Designing a minibinder against a DUF4375 protein

The target is a DUF4375 domain-containing protein from an Actinomycetales bacterium.

Target sequence: MPDLDATEVWDRAIEYLADGLPEDAGYGDRHLTEALSVNGAIEANGMEQVFEAHDLAEAIIAFHWFGLVDVAEFLEEAPSRIGTNLDEDEEEDASNEYYDLEVVDRLAEALEEKLETNPEAFLPL

Starting binder: KSKAEKLKEIAEKYKEDFKKLKEKKGLSPKEIFKEFRKIVNKEYNLDDEEFNILYIAFQSLLRR

Computed backbone of the complex, before any changes:
Amino acid sequence: MPDLDATEVWDRAIEYLADGLPEDAGYGDRHLTEALSVNGAIEANGMEQVFEAHDLAEAIIAFHWFGLVDVAEFLEEAPSRIGTNLDEDEEEDASNEYYDLEVVDRLAEALEEKLETNPEAFLPL
Amino acid sequence: KSKAEKLKEIAEKYKEDFKKLKEKKGLSPKEIFKEFRKIVNKEYNLDDEEFNILYIAFQSLLRR
């Protein structure tokens, strides 16, 4: 049980994004998958994507669970603080605020910590 | 072949192209994404969802 490999759990979450989350997935697998989905969408398409994401609320909960509170609060406040209908410069500025959070590296570190403290949150490999 | 397996194979195929693109100076992540999508779509015709997942898979490969 304690031999869960963070790289393999991370890669499995990507498979879940592509093929669907199984019904017996762990709650940690669900949180990871949701956080990866929103992070990937923002990195690929910019912060404007966050205003249209159906999974944003679930990703915010996931970032809280991983202990990335500043990321969760940034995303929660983004629609009201940054607004919608951004021009190109506003969109770039909002996206740069997000990039400065270094989300993917910090999520990977948080996953390693969760695998040590809450291995039960993830399906065995 | 599942969608996950298809996208992983595409990510492996274009791994070096994406790595070179990320090493170019002066490109934002959004610009890197647009240029990488052009490269992949010369051979494949991925929709937005497929390409977003491909990008996430590629980030995982780079972390290794």
């Amino acid at each position: 049980m304690p031999d869960l490999d963070a790289t393999e759990v991370w890669d499995r979450a990507i498979e879940y994004l592509a093929d669907g989350l199984p019904e017996d997935a762990g709650y940690g697998d669900r949180h990871l998958t949701e956080a990866l989905s929103v992070n990937g969408a923002i990195e690929a398409n910019g912060m404007e994507q966050v205003f249209e994401a159906h999974d944003l609320a679930e990703a915010i909960i996931a970032f809280h669970w991983f202990g990335l509170v500043d990321v969760a609060e940034f995303l929660e406040e983004a629609p009201s603080r940054i607004g919608t209908n951004l021009d190109e410069d506003e969109e770039e500025d909002a996206s740069n605020e997000y990039y400065d959070l270094e989300v993917v590296d910090r999520l990977a570190e948080a996953l390693e910590e969760k695998l040590e403290t809450n291995p039960e949150a993830f399906l065995p490999l | 072949k599942s969608k996950a397996e298809k996208l992983k194979e595409i990510a492996e195929k274009y791994k070096e192209d994406f790595k070179k693109l990320k090493e170019k100076k002066g490109l934002s992540p959004k610009e890197i994404f647009k240029e990488f999508r052009k490269i992949v779509n010369k051979e494949y015709n991925l929709d937005d969802e497929e390409f977003n997942i491909l990008y996430i898979a590629f980030q995982s490969l780079l972390r290794r």

Every structure and outcome here is a computer prediction, not a laboratory measurement.

The first mutant changed the binder's lysine 25 to serine and asparagine 52 to valine. Lys25 had no steady contact, while Asn52, on the third helix, hydrogen-bonded to the target's Asn45. The predicted effect was positive, and this became the working design. Ser25 stayed clear of the interface, and Val52 settled against the target's Gly40. Glycine leaves room on a helix surface, which a compact nonpolar side chain probably fills well, though neither mutation was tested alone.

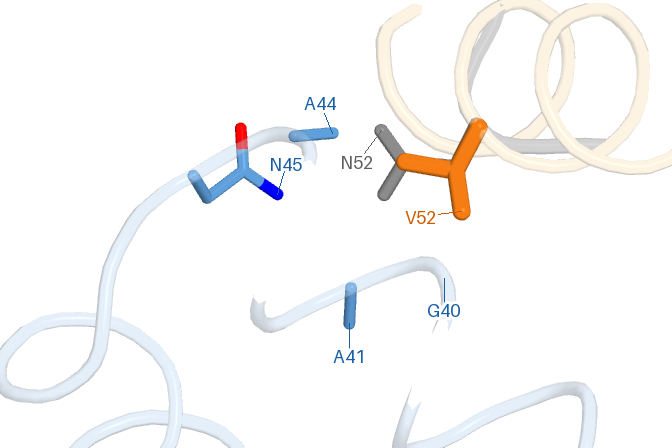
Asparagine 52 to valine near the target's Gly40 and Asn45, with the old side chain gray, the new one orange and target residues blue. Dashes in these pictures mark polar contacts in a single prediction; some don't hold up in repeat predictions, and the text doesn't count them.

Next came alanine 57 to glycine and arginine 63 to alanine, both on the third helix. Ala57 only grazed the target's Ile14, and Arg63 formed a salt bridge with its Asp105. This mutant was predicted to bind far worse. The bridge vanished, as did a hydrogen bond from the binder's Tyr55 to the target's Glu43. Losing the charge pair may have hurt, and glycine may have loosened the helix.

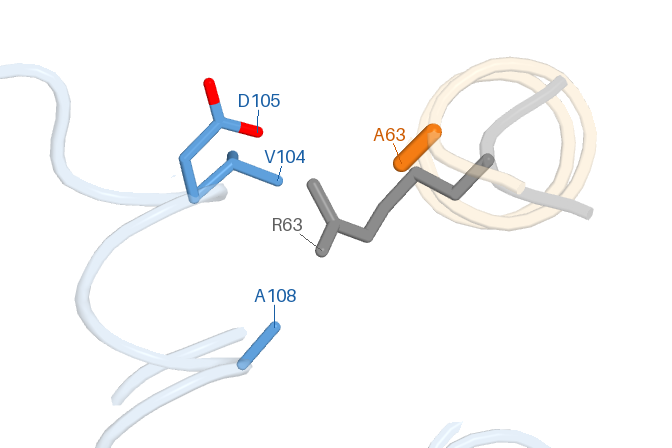
Arginine 63 to alanine, with the target's Val104, Asp105 and Ala108.

Another mutant combined leucine 7 to tyrosine with arginine 63 to glycine. Leu7 lay just within reach of the target's Ala18, and Arg63 paired with its Asp105. The pair came out far behind in the prediction. Tyr7 pressed against Ala18, but Gly63 had no lasting contact, and the binder's Ser2 lost its hydrogen bond to the target's Asp19. Two poor results without Arg63 suggested that it mattered.

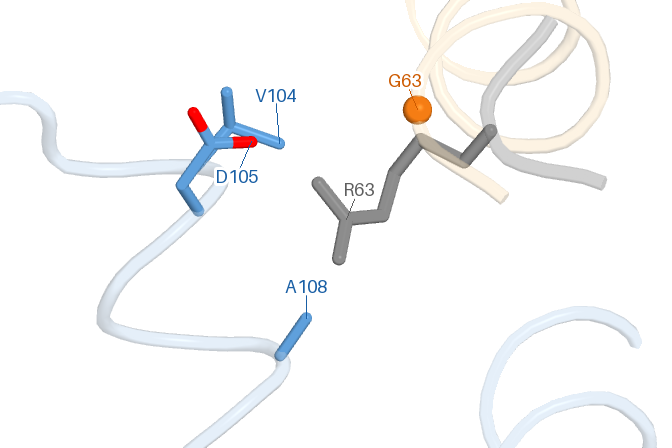
Arginine 63 to glycine, with the target's Val104, Asp105 and Ala108.

Lysine 8 to histidine was tried with phenylalanine 33 to leucine. Lys8 made a salt bridge with the target's Glu15, and Phe33 rested on its Ala44. Predicted binding was about the same, so the working design stood. His8 lost the bridge and Leu33 only skimmed the surface, while the binder's Phe51 and Tyr55 picked up contact with Ala44, perhaps compensating.

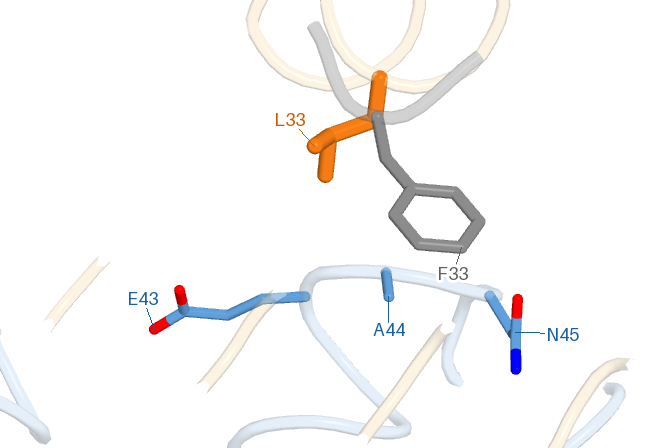
Phenylalanine 33 to leucine, with the target's Glu43, Ala44 and Asn45.

Then lysine 30 went to valine and alanine 57 to leucine. Lys30, on the second helix, shared a backbone hydrogen bond with the target's Glu43, lay against its Asn45 and formed a salt bridge with its Glu91. Ala57 brushed the target's Ile14. The prediction hardly moved, and neither mutation was kept. Val30 made only glancing contacts, while Leu57 packed against Ile14. Either the lysine contributed little or the leucine offset its loss.

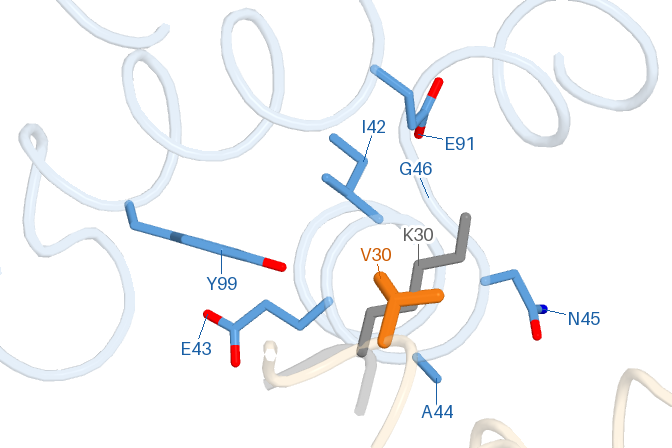
Lysine 30 to valine, with target residues including Glu43, Asn45, Glu91 and Tyr99.

The following mutant carried isoleucine 53 to valine and tyrosine 55 to histidine. Ile53 sat on the target's Leu17 and Ala18, and Tyr55 both packed against and hydrogen-bonded to its Glu43. The predicted effect was negative. Both replacements kept those partners, but smaller side chains presumably covered less surface, and the binder's Pro29 and Lys30 lost contacts with Glu43.

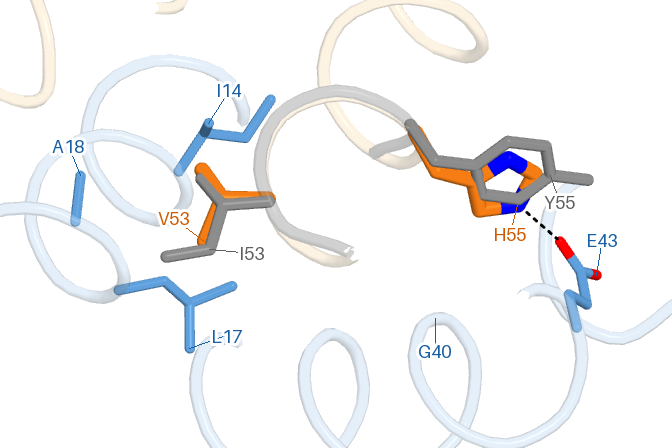
Isoleucine 53 to valine and tyrosine 55 to histidine, with the target's Leu17, Ala18 and Glu43.

Lysine 30 to glutamate was paired with tyrosine 55 to glutamine. Both original residues touched the target's Glu43, and Lys30 also reached its Asn45 and Glu91. This was expected to be a much weaker binder. Glu30 found the target's Ser95 and Tyr99 but put a negative charge near Glu91. Gln55 kept the hydrogen bond to Glu43 without the ring's packing. Repulsion and lost packing were both plausible causes.

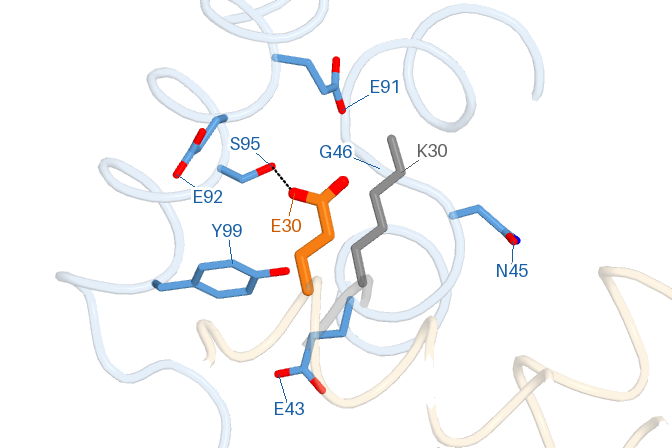
Lysine 30 to glutamate, with target residues including Glu91, Ser95 and Tyr99.

Lysine 30 to proline came with phenylalanine 51 to tyrosine. Lys30 again started with its contacts to the target's Glu43, Asn45 and Glu91, while Phe51 had no consistent partner. The mutant came out ahead in the prediction and became the working design. Tyr51 made no steady contact either, but Pro30 nestled against the target's Glu43, Asn45, Gly46 and Tyr99. Proline is well suited to the start of a helix, and its rigid ring may have fitted this spot snugly.

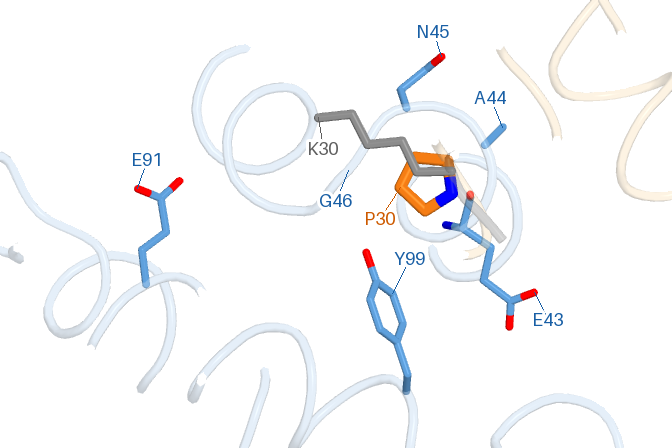
Lysine 30 to proline, with target residues including Glu43, Asn45, Gly46 and Tyr99.

On that background, lysine 3 became leucine and valine 52 became isoleucine. Lys3 touched the target's Ala18 and bonded to its Asp19 through the backbone, and Val52 covered the target's Gly40 and Ala41. The predicted effect was neutral, and the mutant was set aside. Both new residues kept the same contacts, as seems reasonable: a backbone bond needs no particular side chain, and isoleucine closely resembles valine.

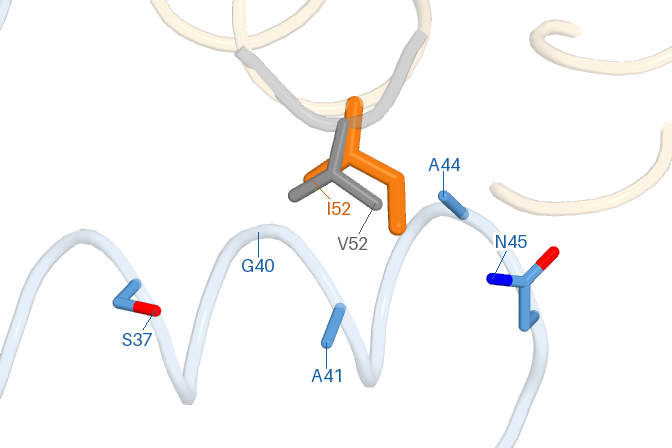
Valine 52 to isoleucine, with target residues including Gly40 and Ala41.

The next mutations were lysine 8 to phenylalanine and lysine 34 to arginine. Lys8, on the first helix, paired with the target's Glu15, and Lys34 had no regular contact. Together they were predicted to bind better, and both entered the working design. Arg34 stayed off the target, while Phe8 lay against its Asp11 and Ile14. Covering that isoleucine with an aromatic ring may have been worth more than the salt bridge.

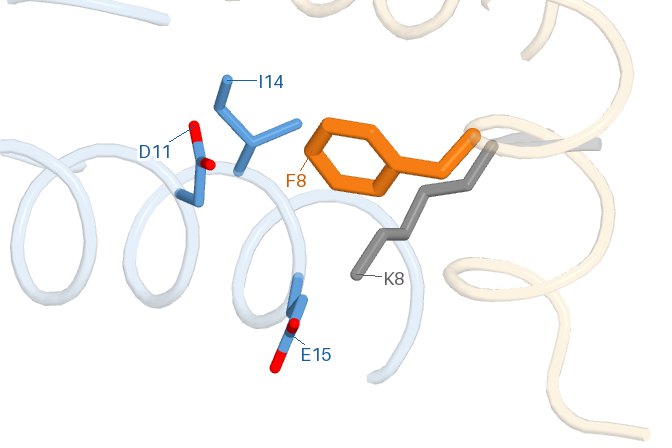
Lysine 8 to phenylalanine, with the target's Asp11, Ile14 and Glu15.

Proline 30 to alanine was then combined with phenylalanine 33 to tryptophan. Pro30 leaned on the target's Glu43 and Tyr99, and Phe33 on its Ala44. The predicted effect was strongly negative. Trp33 added a hydrogen bond to the backbone of Ala44, but Ala30 scarcely reached Tyr99, and the binder's Glu31 ended up near the target's Glu92, a like charge. The smaller and larger side chains may together have shifted the second helix.

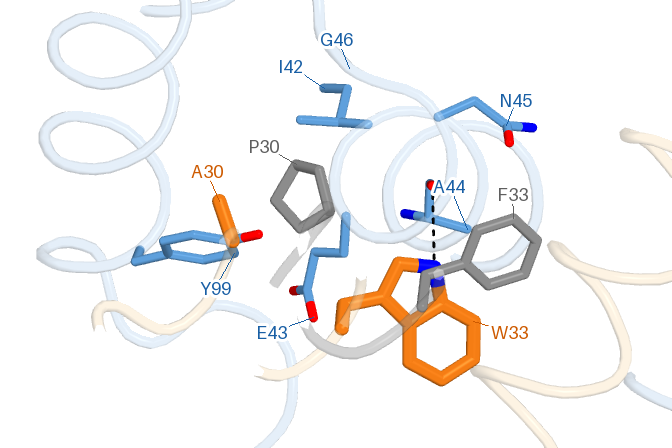
Proline 30 to alanine and phenylalanine 33 to tryptophan, with target residues including Glu43, Ala44 and Tyr99.

Another pair was serine 2 to methionine and proline 30 to tyrosine. Ser2 hydrogen-bonded to the target's Asp19, and Pro30 touched its Glu43 and Tyr99. A far weaker binder was expected from the prediction. Met2 and the binder's neighboring Lys3 both lost their bonds to Asp19, and Tyr30, despite its size, made only faint contact. Two separate anchors appeared to have loosened at once.

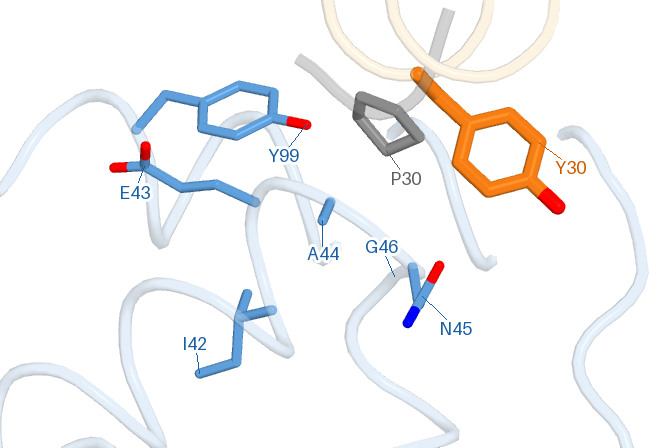
Proline 30 to tyrosine, with target residues including Glu43, Gly46 and Tyr99.

At the binder's two ends, serine 2 went to proline and arginine 64 to leucine. Ser2 bonded to the target's Asp19, while Arg64 lay on its Thr7 and formed a salt bridge with its Asp11. This mutant was predicted to bind worse. Leu64 still touched Thr7, but neither new side chain could bond to an aspartate, which likely explained the decline.

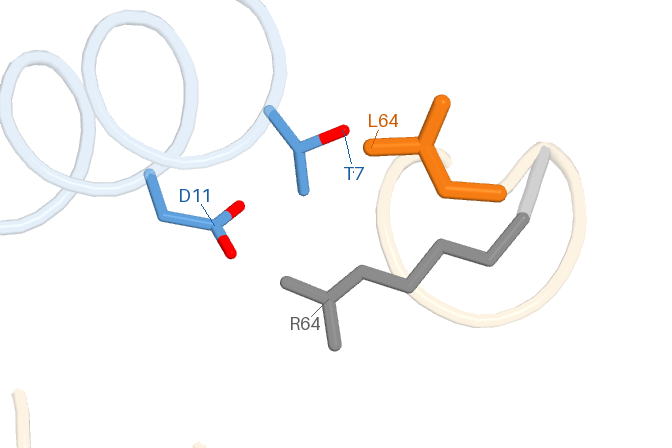
Arginine 64 to leucine, with the target's Thr7 and Asp11.

Glutamate 49 to lysine accompanied alanine 57 to valine. Glu49 made marginal contact with the target's Leu17, as Ala57 did with its Ile14. The mutant came out level in the prediction and was not kept. The new contacts were equally faint, suggesting that both positions sat at the fringe of the interface.

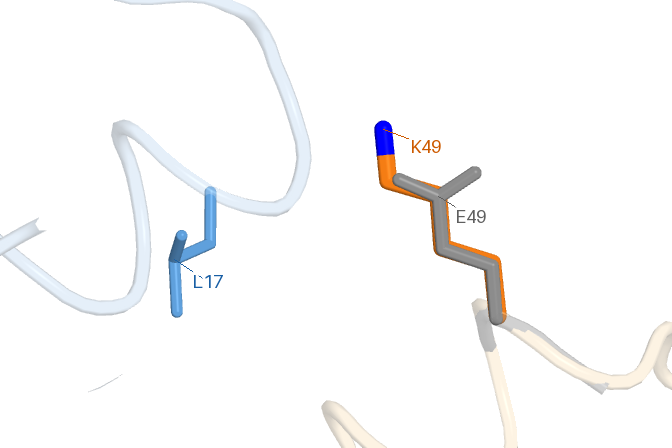
Glutamate 49 to lysine, with the target's Leu17.

Isoleucine 53 to arginine was tested with alanine 57 to methionine. Ile53 covered the target's Leu17 and Ala18, and Ala57 skimmed its Ile14. The predicted effect was large and negative. Arg53 bonded to the backbone of Leu17 and Met57 packed against Ile14, but the binder's Phe8, Val52 and Ile56 lost contact with the target's Asp11, Gly40 and Leu36, respectively. Two long side chains, one charged, may have crowded this greasy patch.

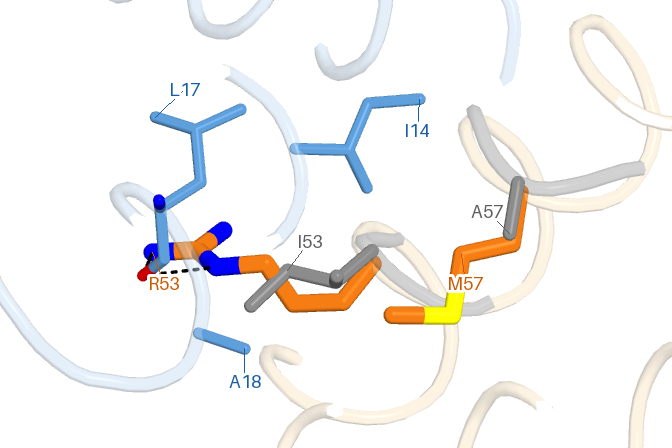
Isoleucine 53 to arginine and alanine 57 to methionine, with the target's Ile14, Leu17 and Ala18.

Proline 29 to tyrosine was joined by glutamine 59 to aspartate. Pro29 rested on the target's Glu43 and Tyr99, and Gln59 hydrogen-bonded to the same glutamate. The mutant fell behind in the prediction. Tyr29 kept both partners, but the binder's Pro30 lost them, possibly displaced by the larger ring. Asp59, shorter and negatively charged, no longer bonded to Glu43.

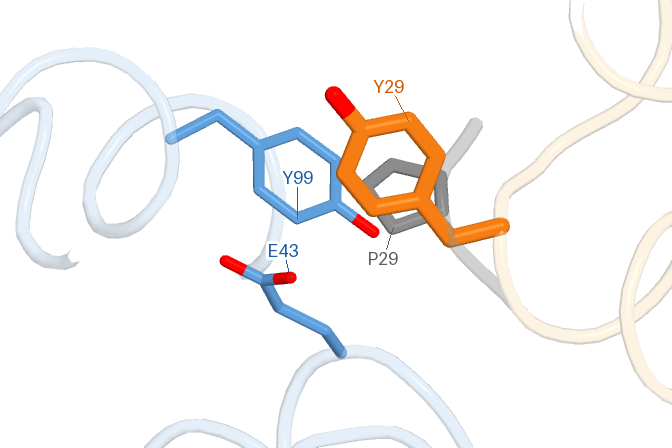
Proline 29 to tyrosine, with the target's Glu43 and Tyr99.

The best design was therefore the one that gained Phe8 and Arg34, on top of Ser25, Val52, Pro30 and Tyr51. It was predicted to bind far better than the starting binder, with a confidently modelled interface.

Final binder: KSKAEKLFEIAEKYKEDFKKLKEKSGLSPPEIFREFRKIVNKEYNLDDEEYVILYIAFQSLLRR

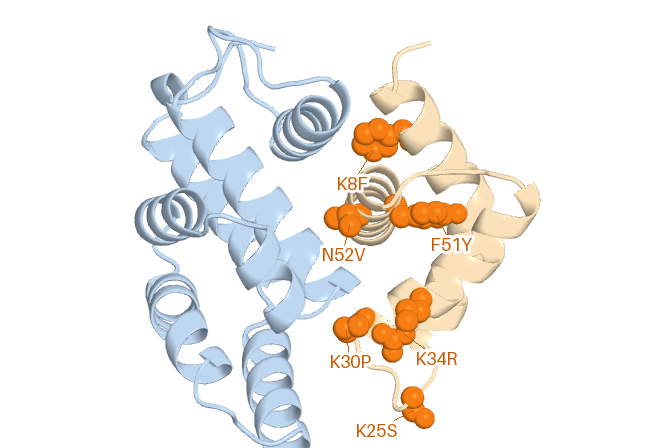
The final complex, with the target pale blue, the binder pale orange and side chains that differ from the start as orange spheres.

Because mutations came in pairs, lessons about single positions remain inferences. The predictions favor a nonpolar center: the binder's Phe8, Ile53 and Ile56 over the target's Ile14, Leu17, Ala18 and Leu36, with valine or isoleucine at binder position 52 over the target's Gly40. Alongside, they favor prolines at binder positions 29 and 30 against the target's Glu43 and Tyr99, and phenylalanine or leucine at 33 near its Ala44.

The target's acidic residues appear to want hydrogen-bond donors and positive charges from the binder: Ser2 and the neighboring backbone for Asp19, Tyr55 and Gln59 for Glu43, and Ser60 and Arg64 for Asp11. Arg63 also looks worth keeping, although its bridge to the target's Asp105 was not among the final design's main contacts. On the binder, the predictions argue against acidic residues at 30 or 59, alanine or tyrosine at 30, smaller side chains at 53 and 55, arginine at 53, and glycine in the third helix.